Side-chain preferences of a nanobody modeled against bacterial acyl carrier protein

A binder for this helical face of bacterial acyl carrier protein must cover exposed nonpolar side chains that lie among numerous glutamates. Burying the former is generally favorable, whereas stripping water from the latter is costly unless they find new partners.

Target sequence: MAGDVRERVIKVVAETLNLEAGQIHDESKFVEDLGAESMQSVELIAAFEEEFDIEMDEEEALDVKTVGKAVDFIAAHLD

Starting nanobody sequence: EVQLVESGGRLVRTGGSLRLSCAASGFTFSDYDMGWFRQAPGKEREVVAAIDSDLDDTYHADFVKGRFTISRDNAKNTVYLQMNSLKPEDTAVYYCAAWKFYGNWVRGIYWGQGTQVTVSS

Folding the sequences together gives this model.
Amino acid sequence: MAGDVRERVIKVVAETLNLEAGQIHDESKFVEDLGAESMQSVELIAAFEEEFDIEMDEEEALDVKTVGKAVDFIAAHLD
Amino acid sequence: EVQLVESGGRLVRTGGSLRLSCAASGFTFSDYDMGWFRQAPGKEREVVAAIDSDLDDTYHADFVKGRFTISRDNAKNTVYLQMNSLKPEDTAVYYCAAWKFYGNWVRGIYWGQGTQVTVSS
Repeated sequence: MAGDVRERVIKVVAETLNLEAGQIHDESKFVEDLGAESMQSVELIAAFEEEFDIEMDEEEALDVKTVGKAVDFIAAHLD
Repeated sequence: EVQLVESGGRLVRTGGSLRLSCAASGFTFSDYDMGWFRQAPGKEREVVAAIDSDLDDTYHADFVKGRFTISRDNAKNTVYLQMNSLKPEDTAVYYCAAWKFYGNWVRGIYWGQGTQVTVSS
């Protein structure tokens, strides 16, 4: 479950930020490490919500600033 | 309570024009960035255009190159999308969205219910 979620998260991140999957690690920060610009953060949150059919409120969106945190959040809300 | 209500979606012919409106309430409109996303059948939702609350800057996706123009009227709490030179590929549900940034990261996204735009050959 979490491993499948991680692969899908990495795919979304790679596609949205135009990166190679090998550049993306659990500890990667979307802005500081992967270079997401402001509009890309909107695109990324929107893409996560669409891919996984979830909703993120303001506090939840602020908590998922790394790949690993995004994976953890999404995995907890799938079922 | 935040509400975003889109209107103006309809069937138009290729090459036609259409103006979408989104009426916002439940927040201080001038504090929020606004934008339009779209989702065609079988495709992921994608950003179309955005307009900044603070710098009066606009963003338009490459696939709408000079055909679509976003604007806002803070006196009416309304954001618009003027769509010109429409193509069948523009057929989608168009969603109004509002957000704020914390630094370079978004504080979540408020969504409207969507309005259907259909472009016929």

All structures and outcomes here are computed, not measured, so every effect on binding is a prediction. Residues are numbered sequentially along each chain, without an antibody numbering scheme.

In the starting model, the nanobody's third binding loop, CDR3, covers the target helix from Ser38 to Ala46 and reaches across to Leu62. CDR2 and several framework residues complete the interface. Each mutant is made from, and compared with, the current lead, meaning the best design up to that point.

Benchmarked against the starting design, the mutant with proline in place of Val106 ranks higher for predicted binding. This CDR3 position keeps its contacts with target Ser41, Val42 and Ile45 but gives up a backbone hydrogen bond to Ser41, while neighboring binder Trp105 gains contact with target Val64. The proline ring may hold the loop in a shape that suits the helix. This mutant becomes the current lead.

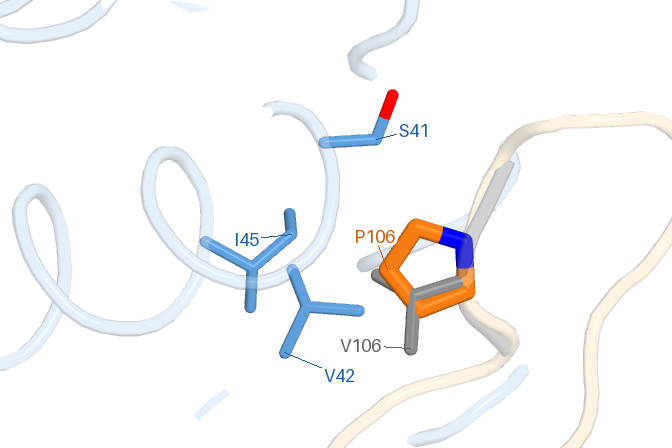
Proline (orange) in place of Val106 (gray), with target Ser41, Val42 and Ile45 (blue). These views use one predicted model apiece and draw its polar contacts as dashes; a bond that most other predictions lack is treated as absent in the text.

Introducing lysine in place of Asn104 together with arginine in place of Tyr110, both in CDR3, is predicted to strengthen binding. Lys104 retains the contact with target Val31 and a backbone hydrogen bond to Ser41, and adds a salt bridge to Glu37. Tyr110 only grazes target Glu58, and Arg110 has no consistent partner. Added positive charge plausibly suits the acidic surface, although neither mutation can be credited alone. Both are carried forward.

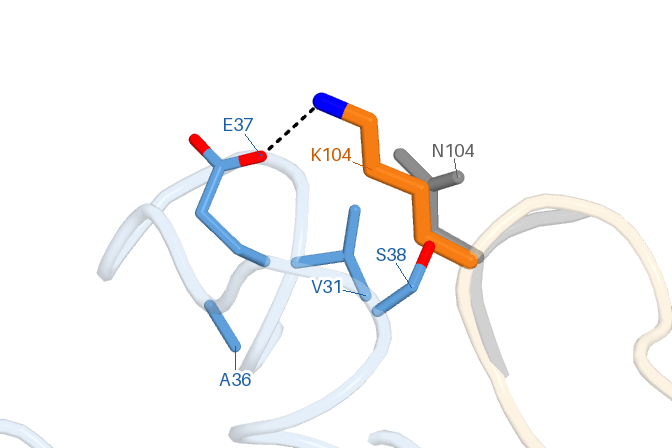
Lysine in place of Asn104, with target Val31, Ala36, Glu37 and Ser38.

Isoleucine in place of Arg107 is expected to be detrimental to binding relative to the current lead. The CDR3 arginine lies against target Glu58 and Leu62 and forms a salt bridge with the glutamate. Isoleucine still touches Glu58 but loses both the bridge and Leu62, suggesting that charge, reach or both matter here. Arg107 stays.

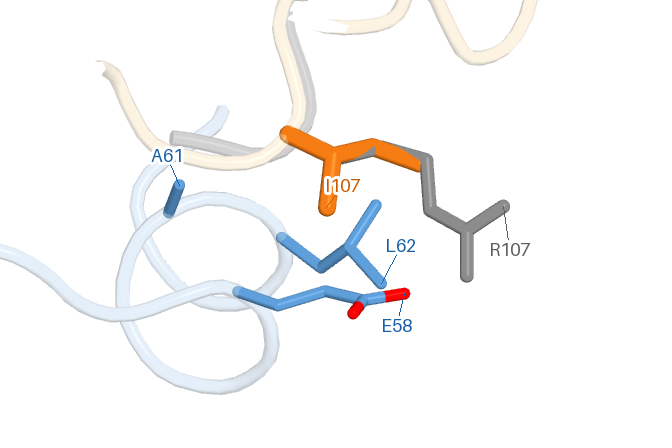
Isoleucine in place of Arg107, with target Glu58, Ala61 and Leu62.

Computationally, the binder carrying glutamate in place of Trp105 binds less favorably than the current lead. The tryptophan nestles among target Phe30, Ser41, Leu44, Ile45, Leu62, Val64 and Lys65 and hydrogen-bonds to the backbone of Ala61. Glutamate touches only target Val31 and Lys65 and sits near the like-charged Glu32. Binder Tyr102 also loses target Leu62, and binder Lys104 loses its salt bridge and hydrogen bond. The tryptophan, which is kept, appears to anchor the surrounding loop in a largely nonpolar pocket.

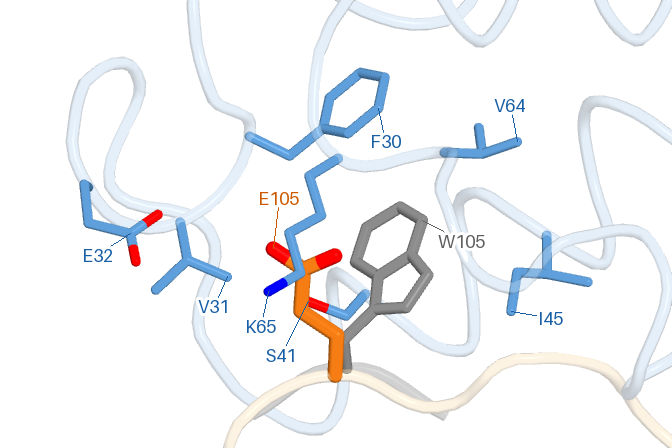
Glutamate in place of Trp105, with target Phe30, Val31, Glu32, Ser41, Ile45, Val64 and Lys65.

The mutant with arginine in place of Tyr102 is predicted to associate about as readily as the current lead. Both side chains rest on target Leu62, so this CDR3 contact does not seem to require an aromatic ring. The lead is unchanged.

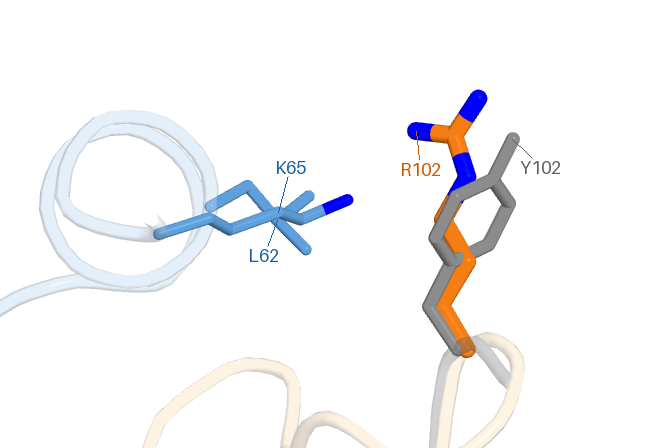
Arginine in place of Tyr102, with target Leu62 and Lys65.

Compared with the current lead, the mutant combining methionine in place of Trp99 and tyrosine in place of Lys104 ranks far lower for predicted binding. In the lead, Trp99 covers target Met39 and Val42, while Lys104 pairs with target Glu37. The mutant cannot be placed reliably on the target, so its contacts are unknown. Losing the broad ring, the charge or both could be responsible, and neither mutation is retained.

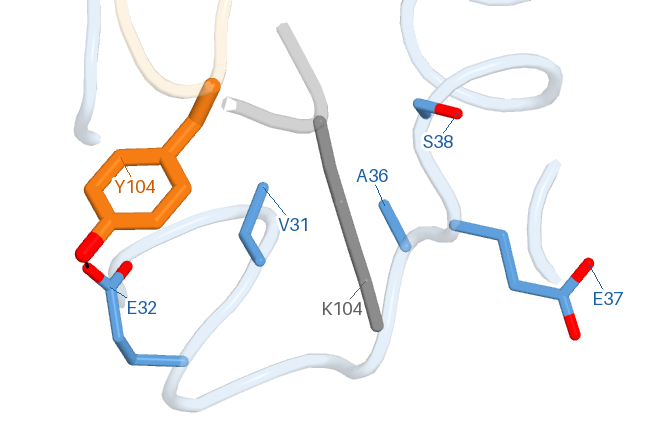
Tyrosine in place of Lys104, with target Val31, Glu32, Ala36, Glu37 and Ser38.

The predicted consequence of glutamate in place of Tyr59 is greatly weakened binding. Either residue at this CDR2 position contacts target Met39, so the contacts alone do not explain the drop. One possibility is that a carboxylate is poorly tolerated against a nonpolar side chain on an already acidic surface. Tyr59 stays.

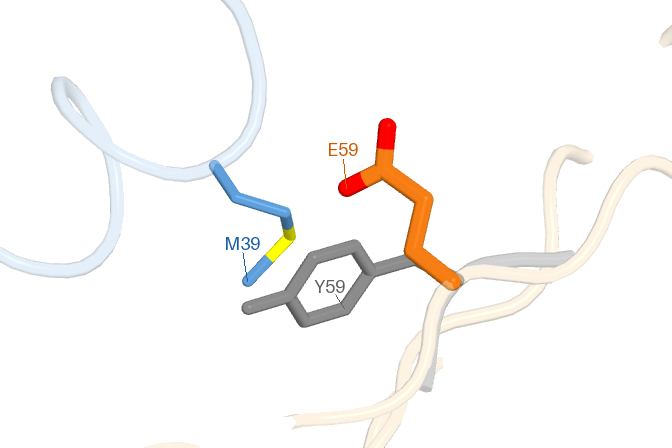
Glutamate in place of Tyr59, with target Met39.

Valine in place of Pro106, combined with leucine in place of Ile109, is expected to be strongly detrimental to binding. Valine restores the backbone hydrogen bond to target Ser41. Further along CDR3, leucine keeps isoleucine's contacts with target Val42 and Ile45 but loses Ala46. Binder Phe37 and Tyr59 also part from target Ala46 and Met39, respectively, suggesting a shifted fit. Valine alone already ranks below proline, so leucine's share of the loss is uncertain. The pair is set aside.

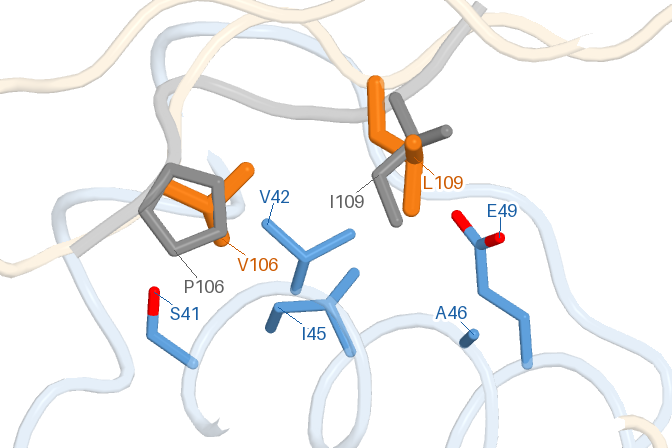
Valine in place of Pro106 and leucine in place of Ile109, with target Ser41, Val42, Ile45, Ala46 and Glu49.

In the models, the binder carrying leucine in place of Phe101 binds more favorably than the current lead. Phenylalanine at this CDR3 position touches target Ser38 and Val42, whereas leucine touches only Ser38. No new contact accounts for the gain, although a smaller side chain may be easier to accommodate beside the helix. This mutant becomes the current lead.

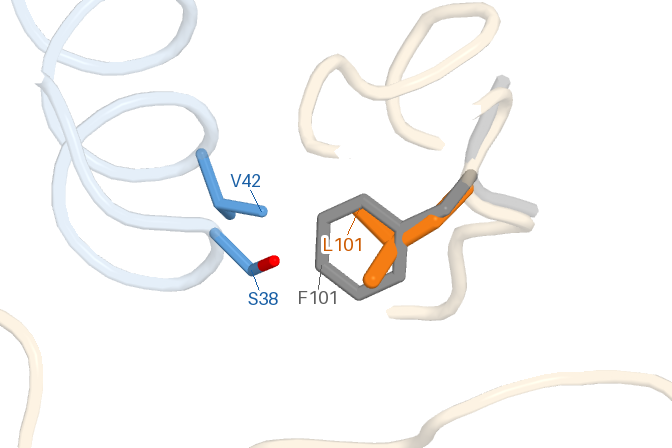
Leucine in place of Phe101, with target Ser38 and Val42.

With tyrosine in place of Ile109, the nanobody is predicted to associate far less readily than the current lead. Isoleucine fits against a nonpolar patch formed by target Val42, Ile45 and Ala46. The mutant yields no dependable bound arrangement, perhaps because a large ring with a polar tip cannot occupy the same space. Ile109 is retained.

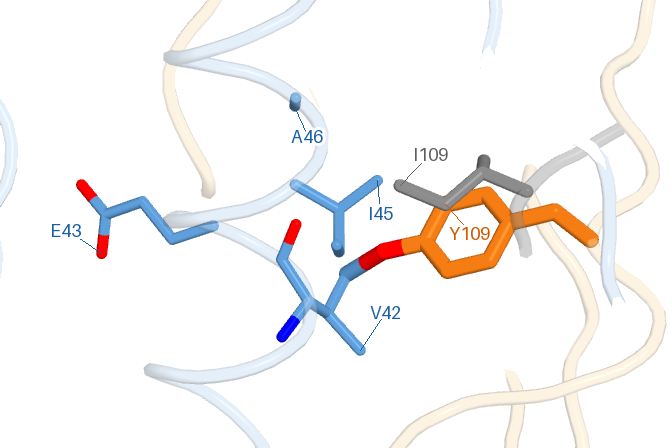
Tyrosine in place of Ile109, with target Val42, Glu43, Ile45 and Ala46.

Set against the current lead, the mutant with glutamate in place of Tyr102 ranks higher for predicted binding. The position still contacts only target Leu62. Attraction to nearby target Lys65 could explain why an acid helps on such an acidic protein, but the model shows no salt bridge between them. Glu102 is carried forward.

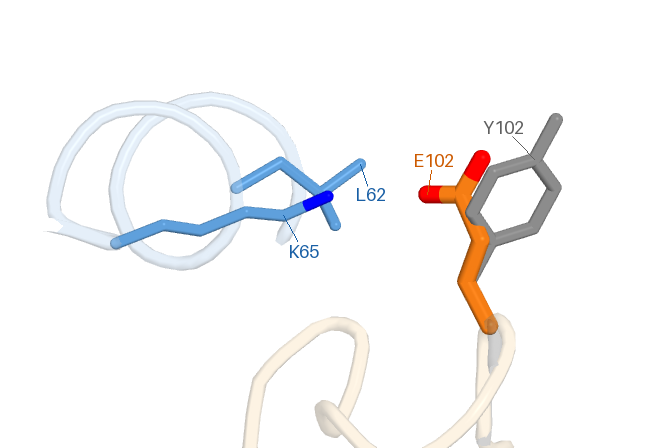
Glutamate in place of Tyr102, with target Leu62 and Lys65.

Asparagine in place of Lys104 and threonine in place of Arg107 together weaken predicted binding. Asn104 touches target Val31, Glu37 and Ser38 and keeps the backbone hydrogen bond to Ser41. Thr107 touches target Glu59 and Leu62, with backbone-to-backbone hydrogen bonds to Glu59 and Ala61, and binder Trp105 gains target Val31. These additions apparently fail to offset the loss of both positive charges and their salt bridges to target Glu37 and Glu58. Neither mutation is kept.

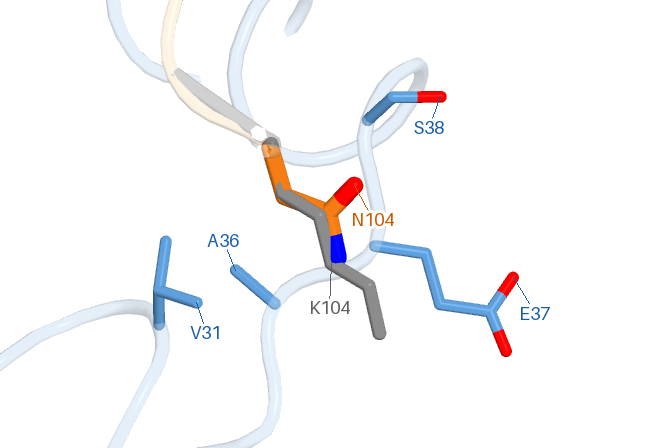
Asparagine in place of Lys104, with target Val31, Ala36, Glu37 and Ser38.

Lysine in place of Arg107 is expected to be roughly neutral for binding. Lysine maintains contact with target Glu58 and Leu62, although the salt bridge is absent. Taken with the isoleucine result, this suggests that a long, positively charged side chain matters more than the specific bridge. The current lead keeps arginine.

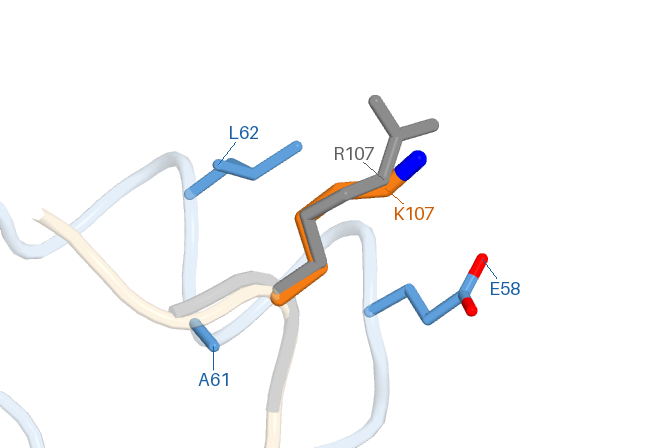
Lysine in place of Arg107, with target Glu58, Ala61 and Leu62.

Computationally, the binder carrying threonine in place of Ile109 binds far less favorably than the current lead. Threonine only brushes target Val42 and Ile45 and no longer reaches Ala46. Binder Phe37 and Lys104 gain packing against target Val42 and Glu37, respectively, but binder Val47 loses target Glu43 and binder Arg107 loses its salt bridge. Because threonine shares isoleucine's branching, the missing property is probably nonpolar bulk. Ile109 stays.

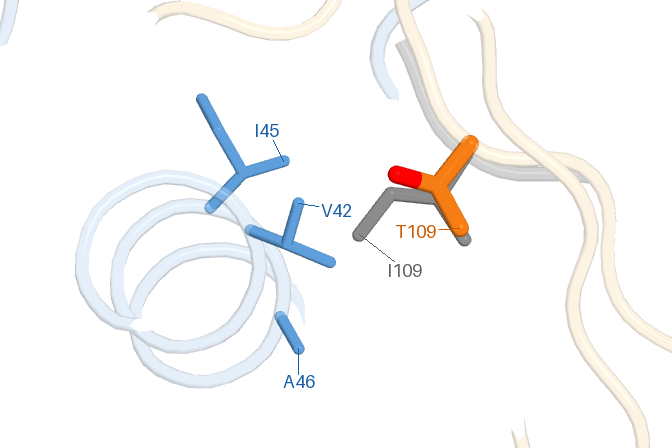
Threonine in place of Ile109, with target Val42, Ile45 and Ala46.

The mutant with arginine in place of Glu102 is predicted to associate less readily than the current lead. Contact with target Leu62 persists and so offers no explanation. The result agrees with arginine roughly matching tyrosine and glutamate surpassing it, which points to a local benefit from negative charge. Glu102 is retained.

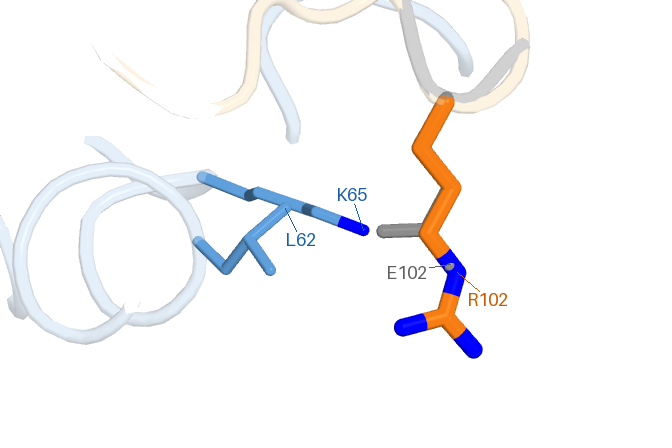
Arginine in place of Glu102, with target Leu62 and Lys65.

Benchmarked against the current lead, the mutant with arginine in place of Pro106 ranks far lower for predicted binding. Proline sits directly on target Ser41, Val42 and Ile45, whereas no trustworthy placement emerges for the mutant. A long, charged side chain probably cannot fit where the loop meets the helix, despite the acidic residues nearby. Proline stays.

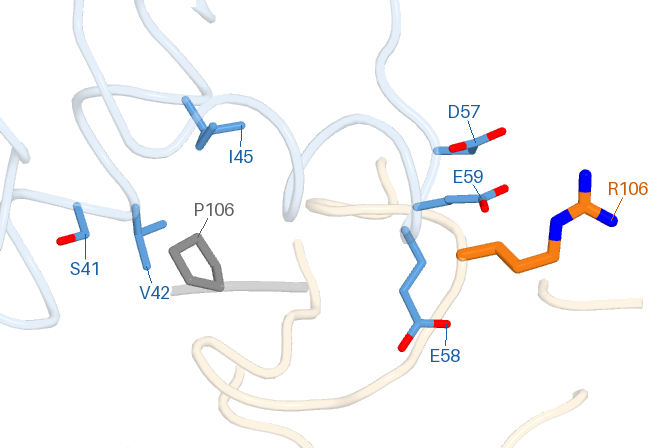
Arginine in place of Pro106, overlaid on the earlier design's pose, with target Ser41, Val42, Ile45, Asp57, Glu58 and Glu59.

The computed effect of serine in place of Pro106 is much weaker binding. Serine makes a backbone hydrogen bond to target Ser41 but packs against Val42 alone. New contacts from binder Phe37, Lys104 and Trp105 to target Val42, Glu37 and Val31, respectively, do not compensate. As with valine, the hydrogen bond seems to be worth less than proline's rigid, nonpolar ring. The lead is unchanged.

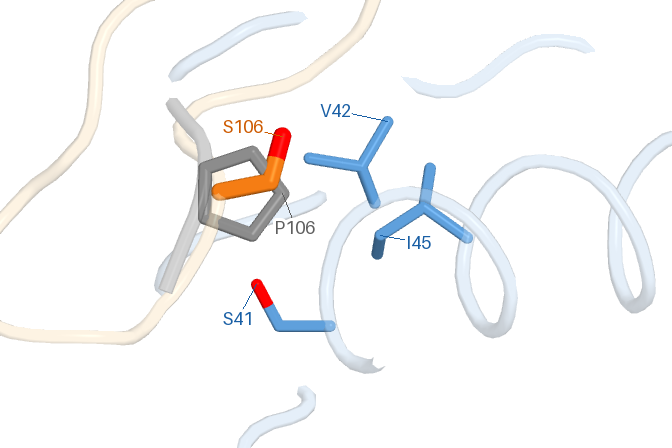
Serine in place of Pro106, with target Ser41, Val42 and Ile45.

Glutamine in place of Tyr59 is predicted to be about neutral for binding. It makes only glancing contact with target Met39, so tyrosine's packing there appears dispensable. Since glutamine resembles glutamate in size, the large penalty for glutamate most likely reflects its charge. Tyr59 is kept.

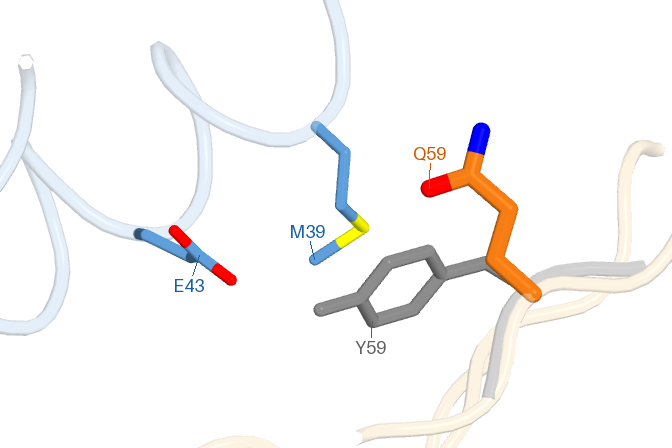
Glutamine in place of Tyr59, with target Met39 and Glu43.

The best design overall carries leucine in place of Phe101, glutamate in place of Tyr102, lysine in place of Asn104, proline in place of Val106 and arginine in place of Tyr110. It ranks far above the starting design for predicted binding, and its interface is modeled with confidence.

Final nanobody sequence: EVQLVESGGRLVRTGGSLRLSCAASGFTFSDYDMGWFRQAPGKEREVVAAIDSDLDDTYHADFVKGRFTISRDNAKNTVYLQMNSLKPEDTAVYYCAAWKLEGKWPRGIRWGQGTQVTVSS

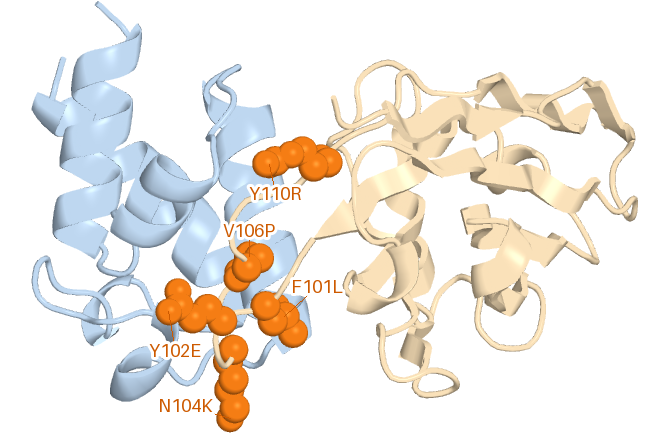
The final complex, with the target in pale blue, the binder in pale orange and side chains that differ from the start as orange spheres.

The predictions favor a binder built around a closely fitted nonpolar core in CDR3. Tryptophan at 105 fills the pocket lined by target Phe30, Leu44, Ile45 and Leu62, proline at 106 sits on the helix, and isoleucine at 109 covers target Val42, Ile45 and Ala46. Leucine is preferred to phenylalanine at 101. Binder Trp99 covers target Met39 and Val42, and framework Gln39 and Trp111 hydrogen-bond to target Glu50 and Glu49, respectively, although no mutant isolates their contributions.

Around this core, the favored charge depends on location. Binder position 107 suits arginine or lysine beside target Glu58, and lysine at 104 appears useful beside target Glu37, though that evidence comes only from paired mutations. Position 102 does best with glutamate, while 59 accepts uncharged tyrosine or glutamine. The predictions argue against glutamate at 59 or 105, serine or arginine at 106, shorter uncharged residues at 107, and tyrosine or threonine at 109.